Point mutations in a minibinder against a UspA domain-containing protein

An exposed helical phenylalanine, with a leucine beside it, marks the binding site on this UspA domain-containing protein. Charged residues lie on the same helix, and a largely nonpolar strand runs nearby. All structures and binding effects described here are computed, and none has been measured.

Target sequence: MAGVSPGQEVPVVLSVLGRPPTGRPPGVLAACDGSDGSLWALDRAMTEAELFGLPLYVLAVVNPAPAGYPPGMAELVQESVETLVESMADGLRRAVATVLRQRVRPYAGEMSLHVVLGNVIEVLLEASTRQHTLVVGTRGNGGFARLLLGSVSSAAVHHAACPVLVVPAPAEG

Starting binder sequence: DSEWARILQRLYASLRRALAENPGADRYNIVVPVELPGRLYLFPFRGFSRERIEEYIASIEAAAARYGVELSDEQ

The predicted pose of the binder on its target:
């Protein structure tokens, strides 16, 4: 894995897919959905974790469906959810690899990856409990002078149980 | 690099000032903007107790010590 110190692997936490990080020990929590904005937030979260000497917890949330399903569809829905979770896990690994590859400075800190089913805002806010810092991006475009918050980052700013760092996406020329 | 040193210093100064200026407050609402070339970072601290802000300041002090950054209450 590019950007990681020799002898240290990026932890893969996909087997704990129903569980957000607990904040024990407290660390830097980064919300990632693979968008360009979330990649900038992930890169900054790596820097914050290094700066404070804390573990980095990278969290992606999968919402399988807002609506209920007819009776008798549960097994088919479960198989689709498992596929969706695996796809998100692969996407998260690729996002981390992309950021590690693009960083000027190799990331040498501890990192764990989490894919959790649920409502994005609810899972994120609960996971922020006991954390040192929650790192979120903004909505993904516009110039630097324009800081537009999506529903997730707005909810984090107003309701997170820990301090929040809002990371703007850079303007693209 | 010097970016994180500026971040640590702005957080340190702003948070300590807020605590000193409002010593009896039950809760603190502080927004610390940090302007860097081409970027504006926001550190909102909404509704945090004095203890939580002090814990965060202690983490800033630890980070500064680790990297040899001198912190000041001056702006």
């Amino acid at each position: 894995m590019a950007g990681v110190s020799p002898g240290q692997e990026v932890p893969v936490v996909l087997s704990v897919l129903g569980r957000p990080p607990t904040g024990r020990p407290p660390g830097v929590l980064a919300a990632c959905d693979g968008s360009d904005g979330s990649l900038w937030a992930l890169d900054r979260a790596m820097t914050e974790a290094e700066l404070f000497g804390l573990p980095l917890y990278v969290l992606a949330v999968v919402n399988p469906a807002p609506a209920g399903y007819p009776p008798g569809m549960a097994e088919l829905v479960q198989e689709s959810v498992e596929t969706l979770v695996e796809s998100m896990a692969d996407g998260l690994r690729r996002a981390v690899a992309t950021v590690l590859r693009q960083r000027v400075r190799p990331y040498a800190g501890e990192m764990s990856l989490h894919v959790v089913l649920g409502n994005v805002i609810e899972v994120l806010l609960e996971a922020s409990t006991r954390q040192h810092t929650l790192v979120v991006g903004t909505r993904g475009n516009g110039g630097f002078a324009r800081l537009l918050l999506g529903s997730v980052s707005s909810a984090a700013v107003h309701h997170a149980a820990c301090p929040v760092l809002v990371v703007p996406a850079p303007a693209e020329g | 690099d010097s970016e994180w040193a500026r971040i640590l210093q702005r957080l340190y100064a702003s948070l300590r000032r807020a605590l000193a200026e409002n010593p009896g407050a039950d809760r603190y609402n502080i927004v610390v903007p940090v302007e860097l070339p081409g970027r504006l970072y926001l550190f909102p601290f909404r509704g945090f107790s004095r203890e939580r802000i002090e814990e965060y300041i202690a983490s800033i002090e630890a980070a500064a010590a680790r990297y040899g950054v001198e912190l000041s209450d001056e702006q």

The starting design is a 75-residue minibinder. Its second strand lies along target residues P163 to P168, while its two helices meet the leucine and phenylalanine, target L51 and F52. Each variant is compared with the current lead, initially the starting design.

R39G removes a side chain on the binder's second strand that rests against target W40. The variant is annotated as affinity-preserving in the prediction and is not retained. The glycine only grazes target P168, and binder L42 loses contact with target L147, while the binder's N-terminal region gains contacts, including a salt bridge from D1 to target R105. The W40 contact appears dispensable, or these gains offset its loss.

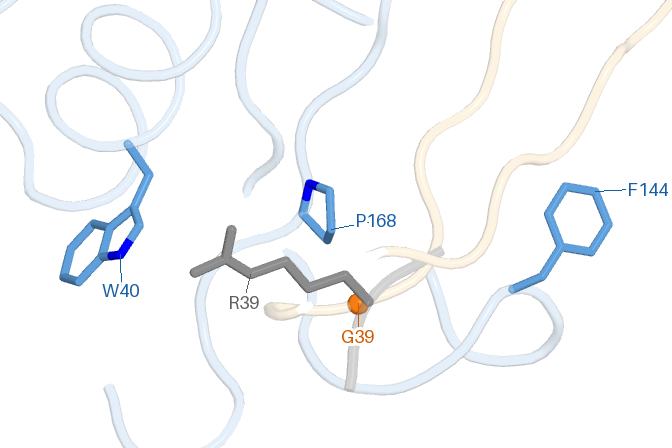
R39G is shown with target W40, F144 and P168, with the old side chain in gray, the new residue in orange and the target residues in blue. Throughout, dashed lines are the polar contacts of just the one model drawn; the text counts only contacts that most of the models share.

The binder is altered by L42S, at a strand position that touches target L147 and V166 and shares a backbone hydrogen bond with V166. Its predicted grip on the target is thereby loosened, and leucine stays. The variant cannot be placed reliably on the target. Serine is small, polar and less suited to a strand, so it may support the pairing with target V166 poorly.

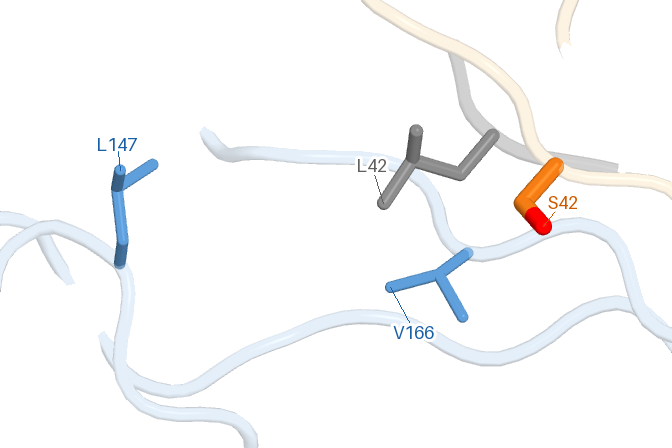
L42S is shown with target L147 and V166.

L40R replaces a binder strand leucine that lies against target F144. It yields a binder predicted to be equivalent to the current lead, which stands. The arginine makes only glancing contact with target P168, and the salt bridge from binder E3 to target R44 disappears. Nonpolar contact at this end of the strand seems to contribute little.

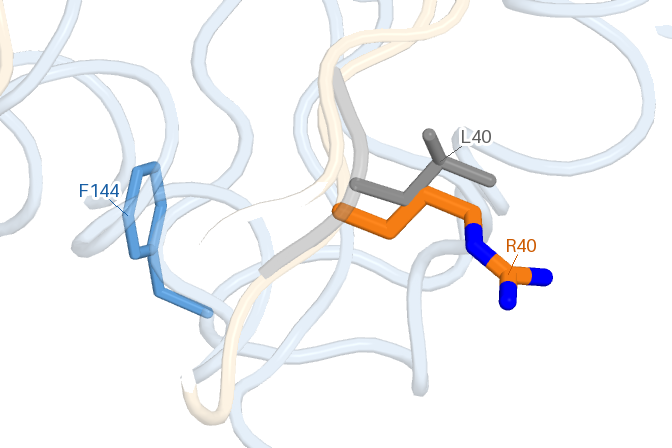
L40R is shown with target F144.

F43Y adds a hydroxyl to a ring on the binder's strand that sits on target L165. When it is introduced, computed binding is greatly improved, and the variant becomes the current lead. The tyrosine keeps the L165 contact, lies against target E48 and hydrogen bonds to target R44 and E48. The hydroxyl probably accounts for the gain, letting one side chain serve both the nonpolar strand and the charged helix. Elsewhere, binder W4 gains contact with target T47 and E50, and binder I60 with target F52, while binder E3 and A63 part from target R44 and L51, respectively.

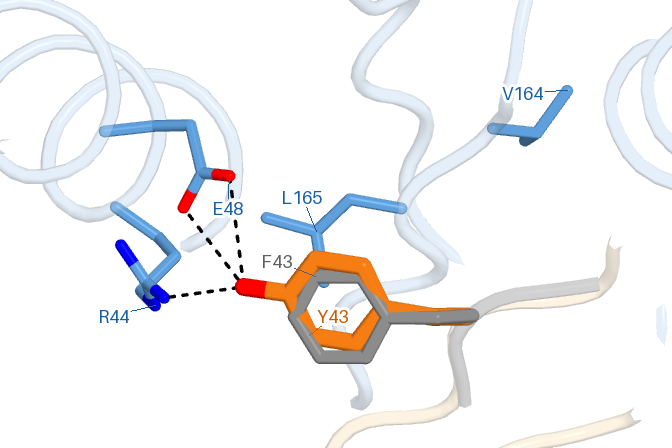
F43Y is shown with target R44, E48, V164 and L165.

A63L enlarges a residue on the binder's second helix that touches target F52. The mutation is expected to lower affinity sharply and is dropped. No dependable model of the complex emerges. A likely explanation is that the helix passes too close to target F52 to leave room for leucine.

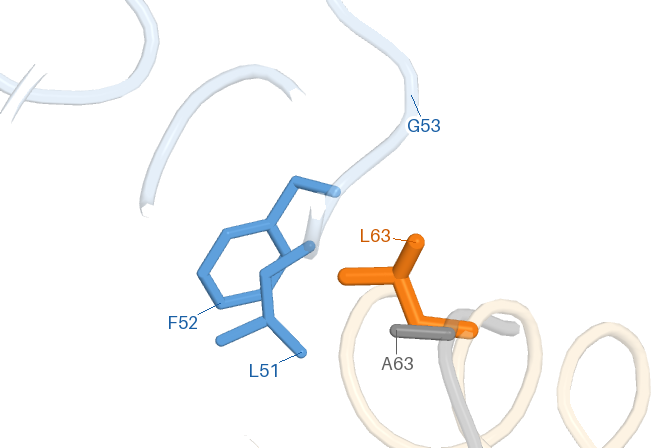
A63L is shown with target L51, F52 and G53, with the variant laid onto the earlier design's pose.

Y43E puts a carboxylate in place of the binder tyrosine that links target R44, E48 and L165. The variant is annotated as affinity-lowering in the model, so tyrosine remains. The glutamate still touches L165, but it loses the hydrogen bonds and brings negative charge close to target E48. Together with F43Y, this suggests that the position suits an uncharged ring with a polar tip.

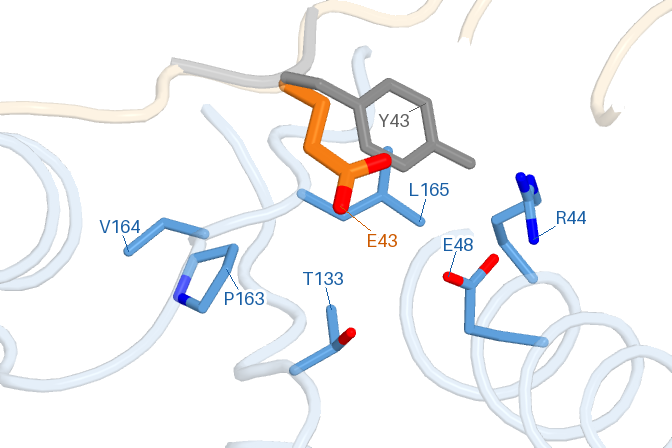
Y43E is shown with target residues including R44, E48 and L165.

The binder is altered by L42M, where the current lead's leucine forms a backbone hydrogen bond with target V166. Its modelled grip is kept as it was, and the lead is unchanged. Methionine preserves that bond. Given the serine result, the position appears to need a sizeable nonpolar side chain, with some freedom in its shape.

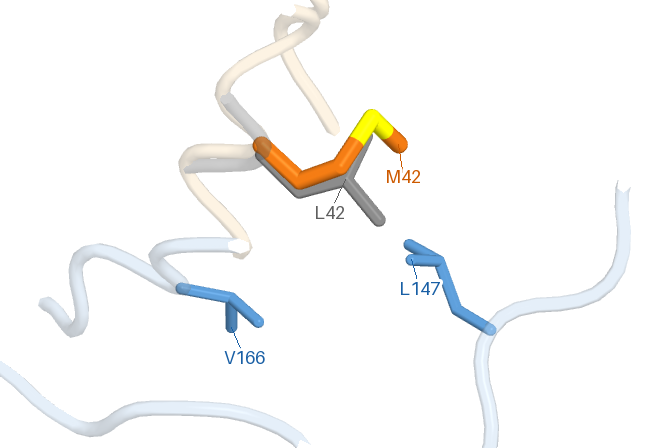
L42M is shown with target L147 and V166.

F48M exchanges a ring at the far end of the binder's strand, resting on target loop residues A161, C162 and P163, for a flexible chain. It yields a tighter predicted binder and is carried forward with F43Y. Methionine touches the same loop residues, while binder P44 gains a backbone hydrogen bond with target V164 and binder Y56 reaches target F52. The more adaptable side chain may let the neighboring strand and helix settle closer to the target.

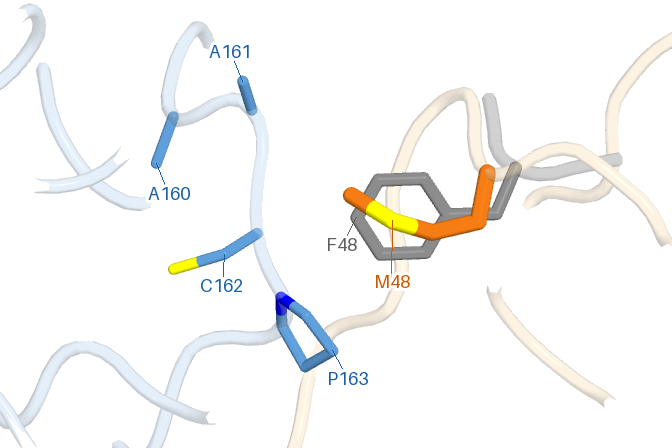
F48M is shown with target A160, A161, C162 and P163.

I60V shortens a side chain on the binder's second helix that contacts target F52. When it is introduced, predicted binding is left essentially unchanged, and isoleucine is kept. Valine still reaches F52, so the extra carbon seems unnecessary.

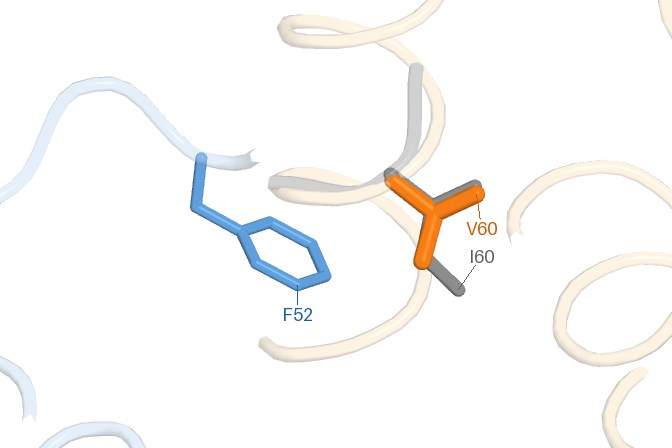
I60V is shown with target F52.

R66K changes an arginine on the same binder helix that hydrogen bonds to the backbone of target L51. The mutation is expected to leave affinity intact and is not adopted. Lysine makes no lasting contact with the target, and binder A63 loses touch with target F52. The arginine's bond is probably worth little, perhaps because water can replace it.

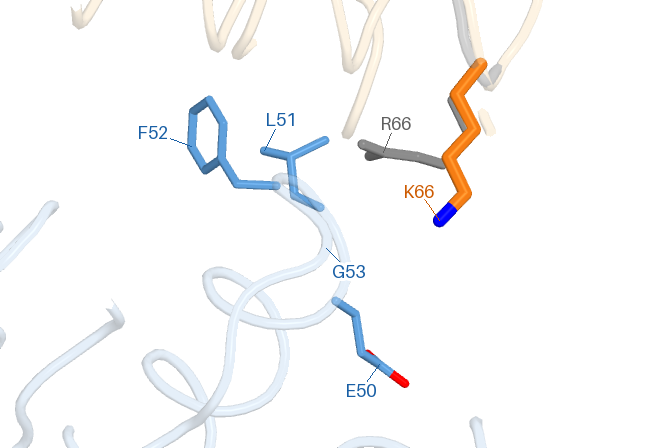
R66K is shown with target E50, L51, F52 and G53.

S59H places a ring on the binder's second helix, where serine touches target F52 and hydrogen bonds to target H132. The prediction annotates the variant as affinity-lowering, and serine stays. Histidine lies against both target residues but lacks the hydrogen bond. A small hydroxyl-bearing side chain apparently fits this space better.

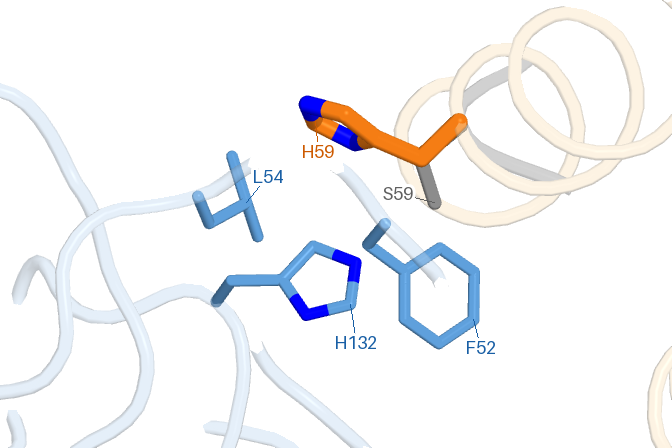
S59H is shown with target F52, L54 and H132.

The binder is altered by F45D, which replaces a strand phenylalanine in contact with target P163. Its computed grip is loosened, and the variant is set aside. Aspartate finds no stable partner, and the binder shifts on the target. Binder Y41 leaves target V167 and P168, and binder L42 loses its backbone bond to target V166. The ring therefore seems to help position the whole strand, which a short, charged side chain does poorly.

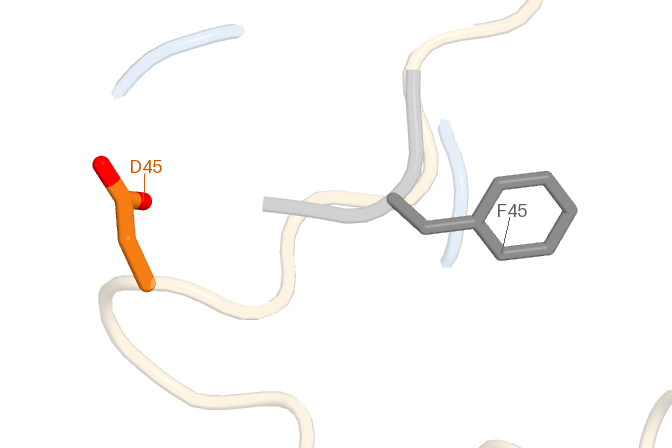
F45D is shown with the old binder laid onto the new pose and no target residue near enough to draw.

Y67R replaces a tyrosine on the binder's second helix that touches target L51 and hydrogen bonds to the backbone of target E50. It yields a binder modelled as equivalent to the current lead and is not retained. Arginine keeps both interactions and adds a bond to the L51 backbone. Binder R66 also bonds to the backbone of target F52, while binder W4 loses target E50. Extra hydrogen bonds at this edge appear to bring little net benefit.

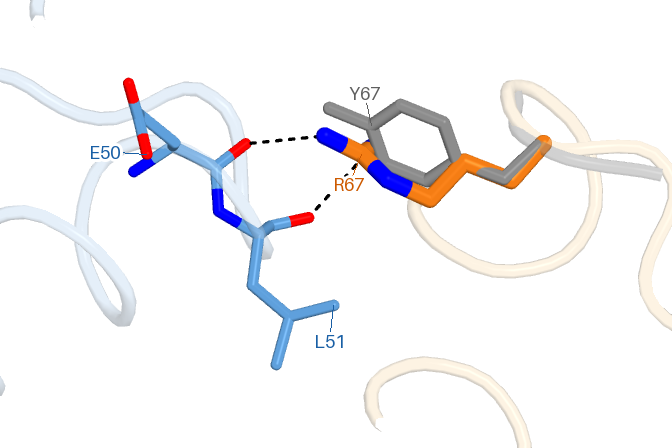
Y67R is shown with target E50 and L51.

W4P removes a bulky side chain, early in the binder's first helix, that contacts target E50, L51 and R105. When it is introduced, predicted binding is improved, and the variant becomes the current lead. Proline touches only target L51. Binder E3 regains its salt bridge with target R44, and binder R66 both touches target F52 and bonds to its backbone, although binder Y67 loses its bond to target E50. Proline is often well tolerated in a helix's first turn, and its smaller size may allow both helices to seat better.

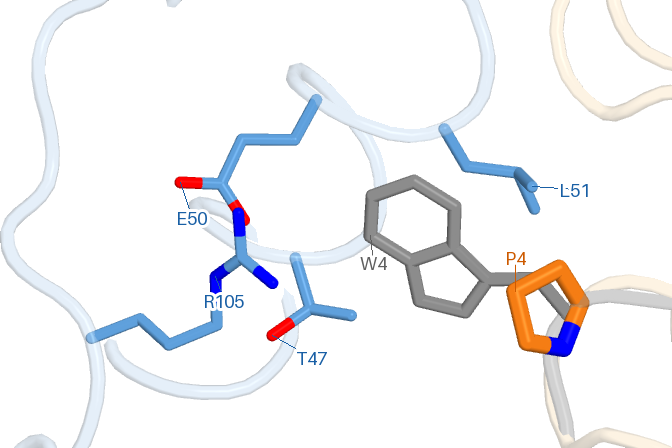
W4P is shown with target T47, E50, L51 and R105.

Y41Q replaces a binder strand tyrosine that lies across target R44, L165, V167 and P168. The mutation is expected to leave affinity intact, and tyrosine is kept. Glutamine retains the L165 contact and hydrogen bonds to target R44, while binder Y43 loses its own bond to that arginine and binder R39 brings a like charge near it. Binder Y67 recovers its bond to target E50, and binder R66 no longer rests against target F52. These gains and losses plausibly cancel.

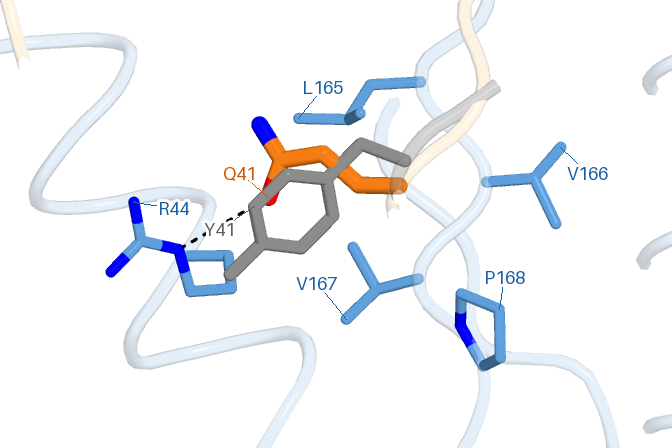
Y41Q is shown with target R44, L165, V166, V167 and P168.

The best design overall is W4P/F43Y/F48M. Its interface is modelled with confidence, and its predicted binding is far better than that of the starting design.

Final binder sequence: DSEPARILQRLYASLRRALAENPGADRYNIVVPVELPGRLYLYPFRGMSRERIEEYIASIEAAAARYGVELSDEQ

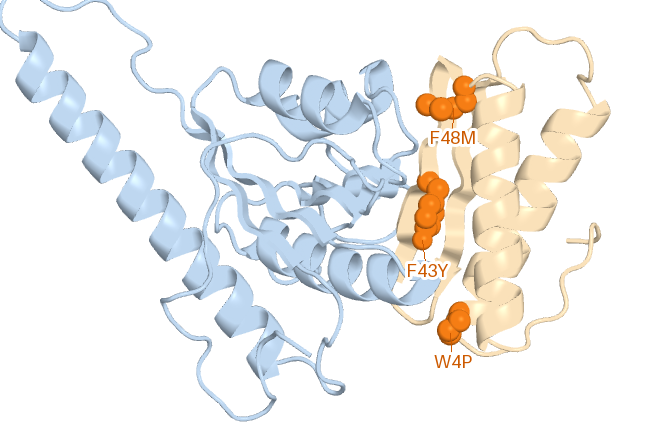
The final complex is shown with the target in pale blue, the binder in pale orange and the side chains that differ from the start as orange spheres.

The predictions favor a binder strand that pairs with target V164 and V166. On that strand they favor leucine or methionine at position 42, tyrosine at 43 to join target L165 with R44 and E48, phenylalanine at 45 against target P163, and flexible methionine at 48. On the binder's helices, they favor compact residues around target L51 and F52: proline at 4, serine at 59 to bond with target H132, isoleucine or valine at 60, and alanine at 63. Binder positions 39, 40, 41, 66 and 67 each tolerate the one substitution tried. The changes to avoid, by the same predictions, are a small polar residue at 42, negative charge at 43 or 45, and added bulk at 59 or 63.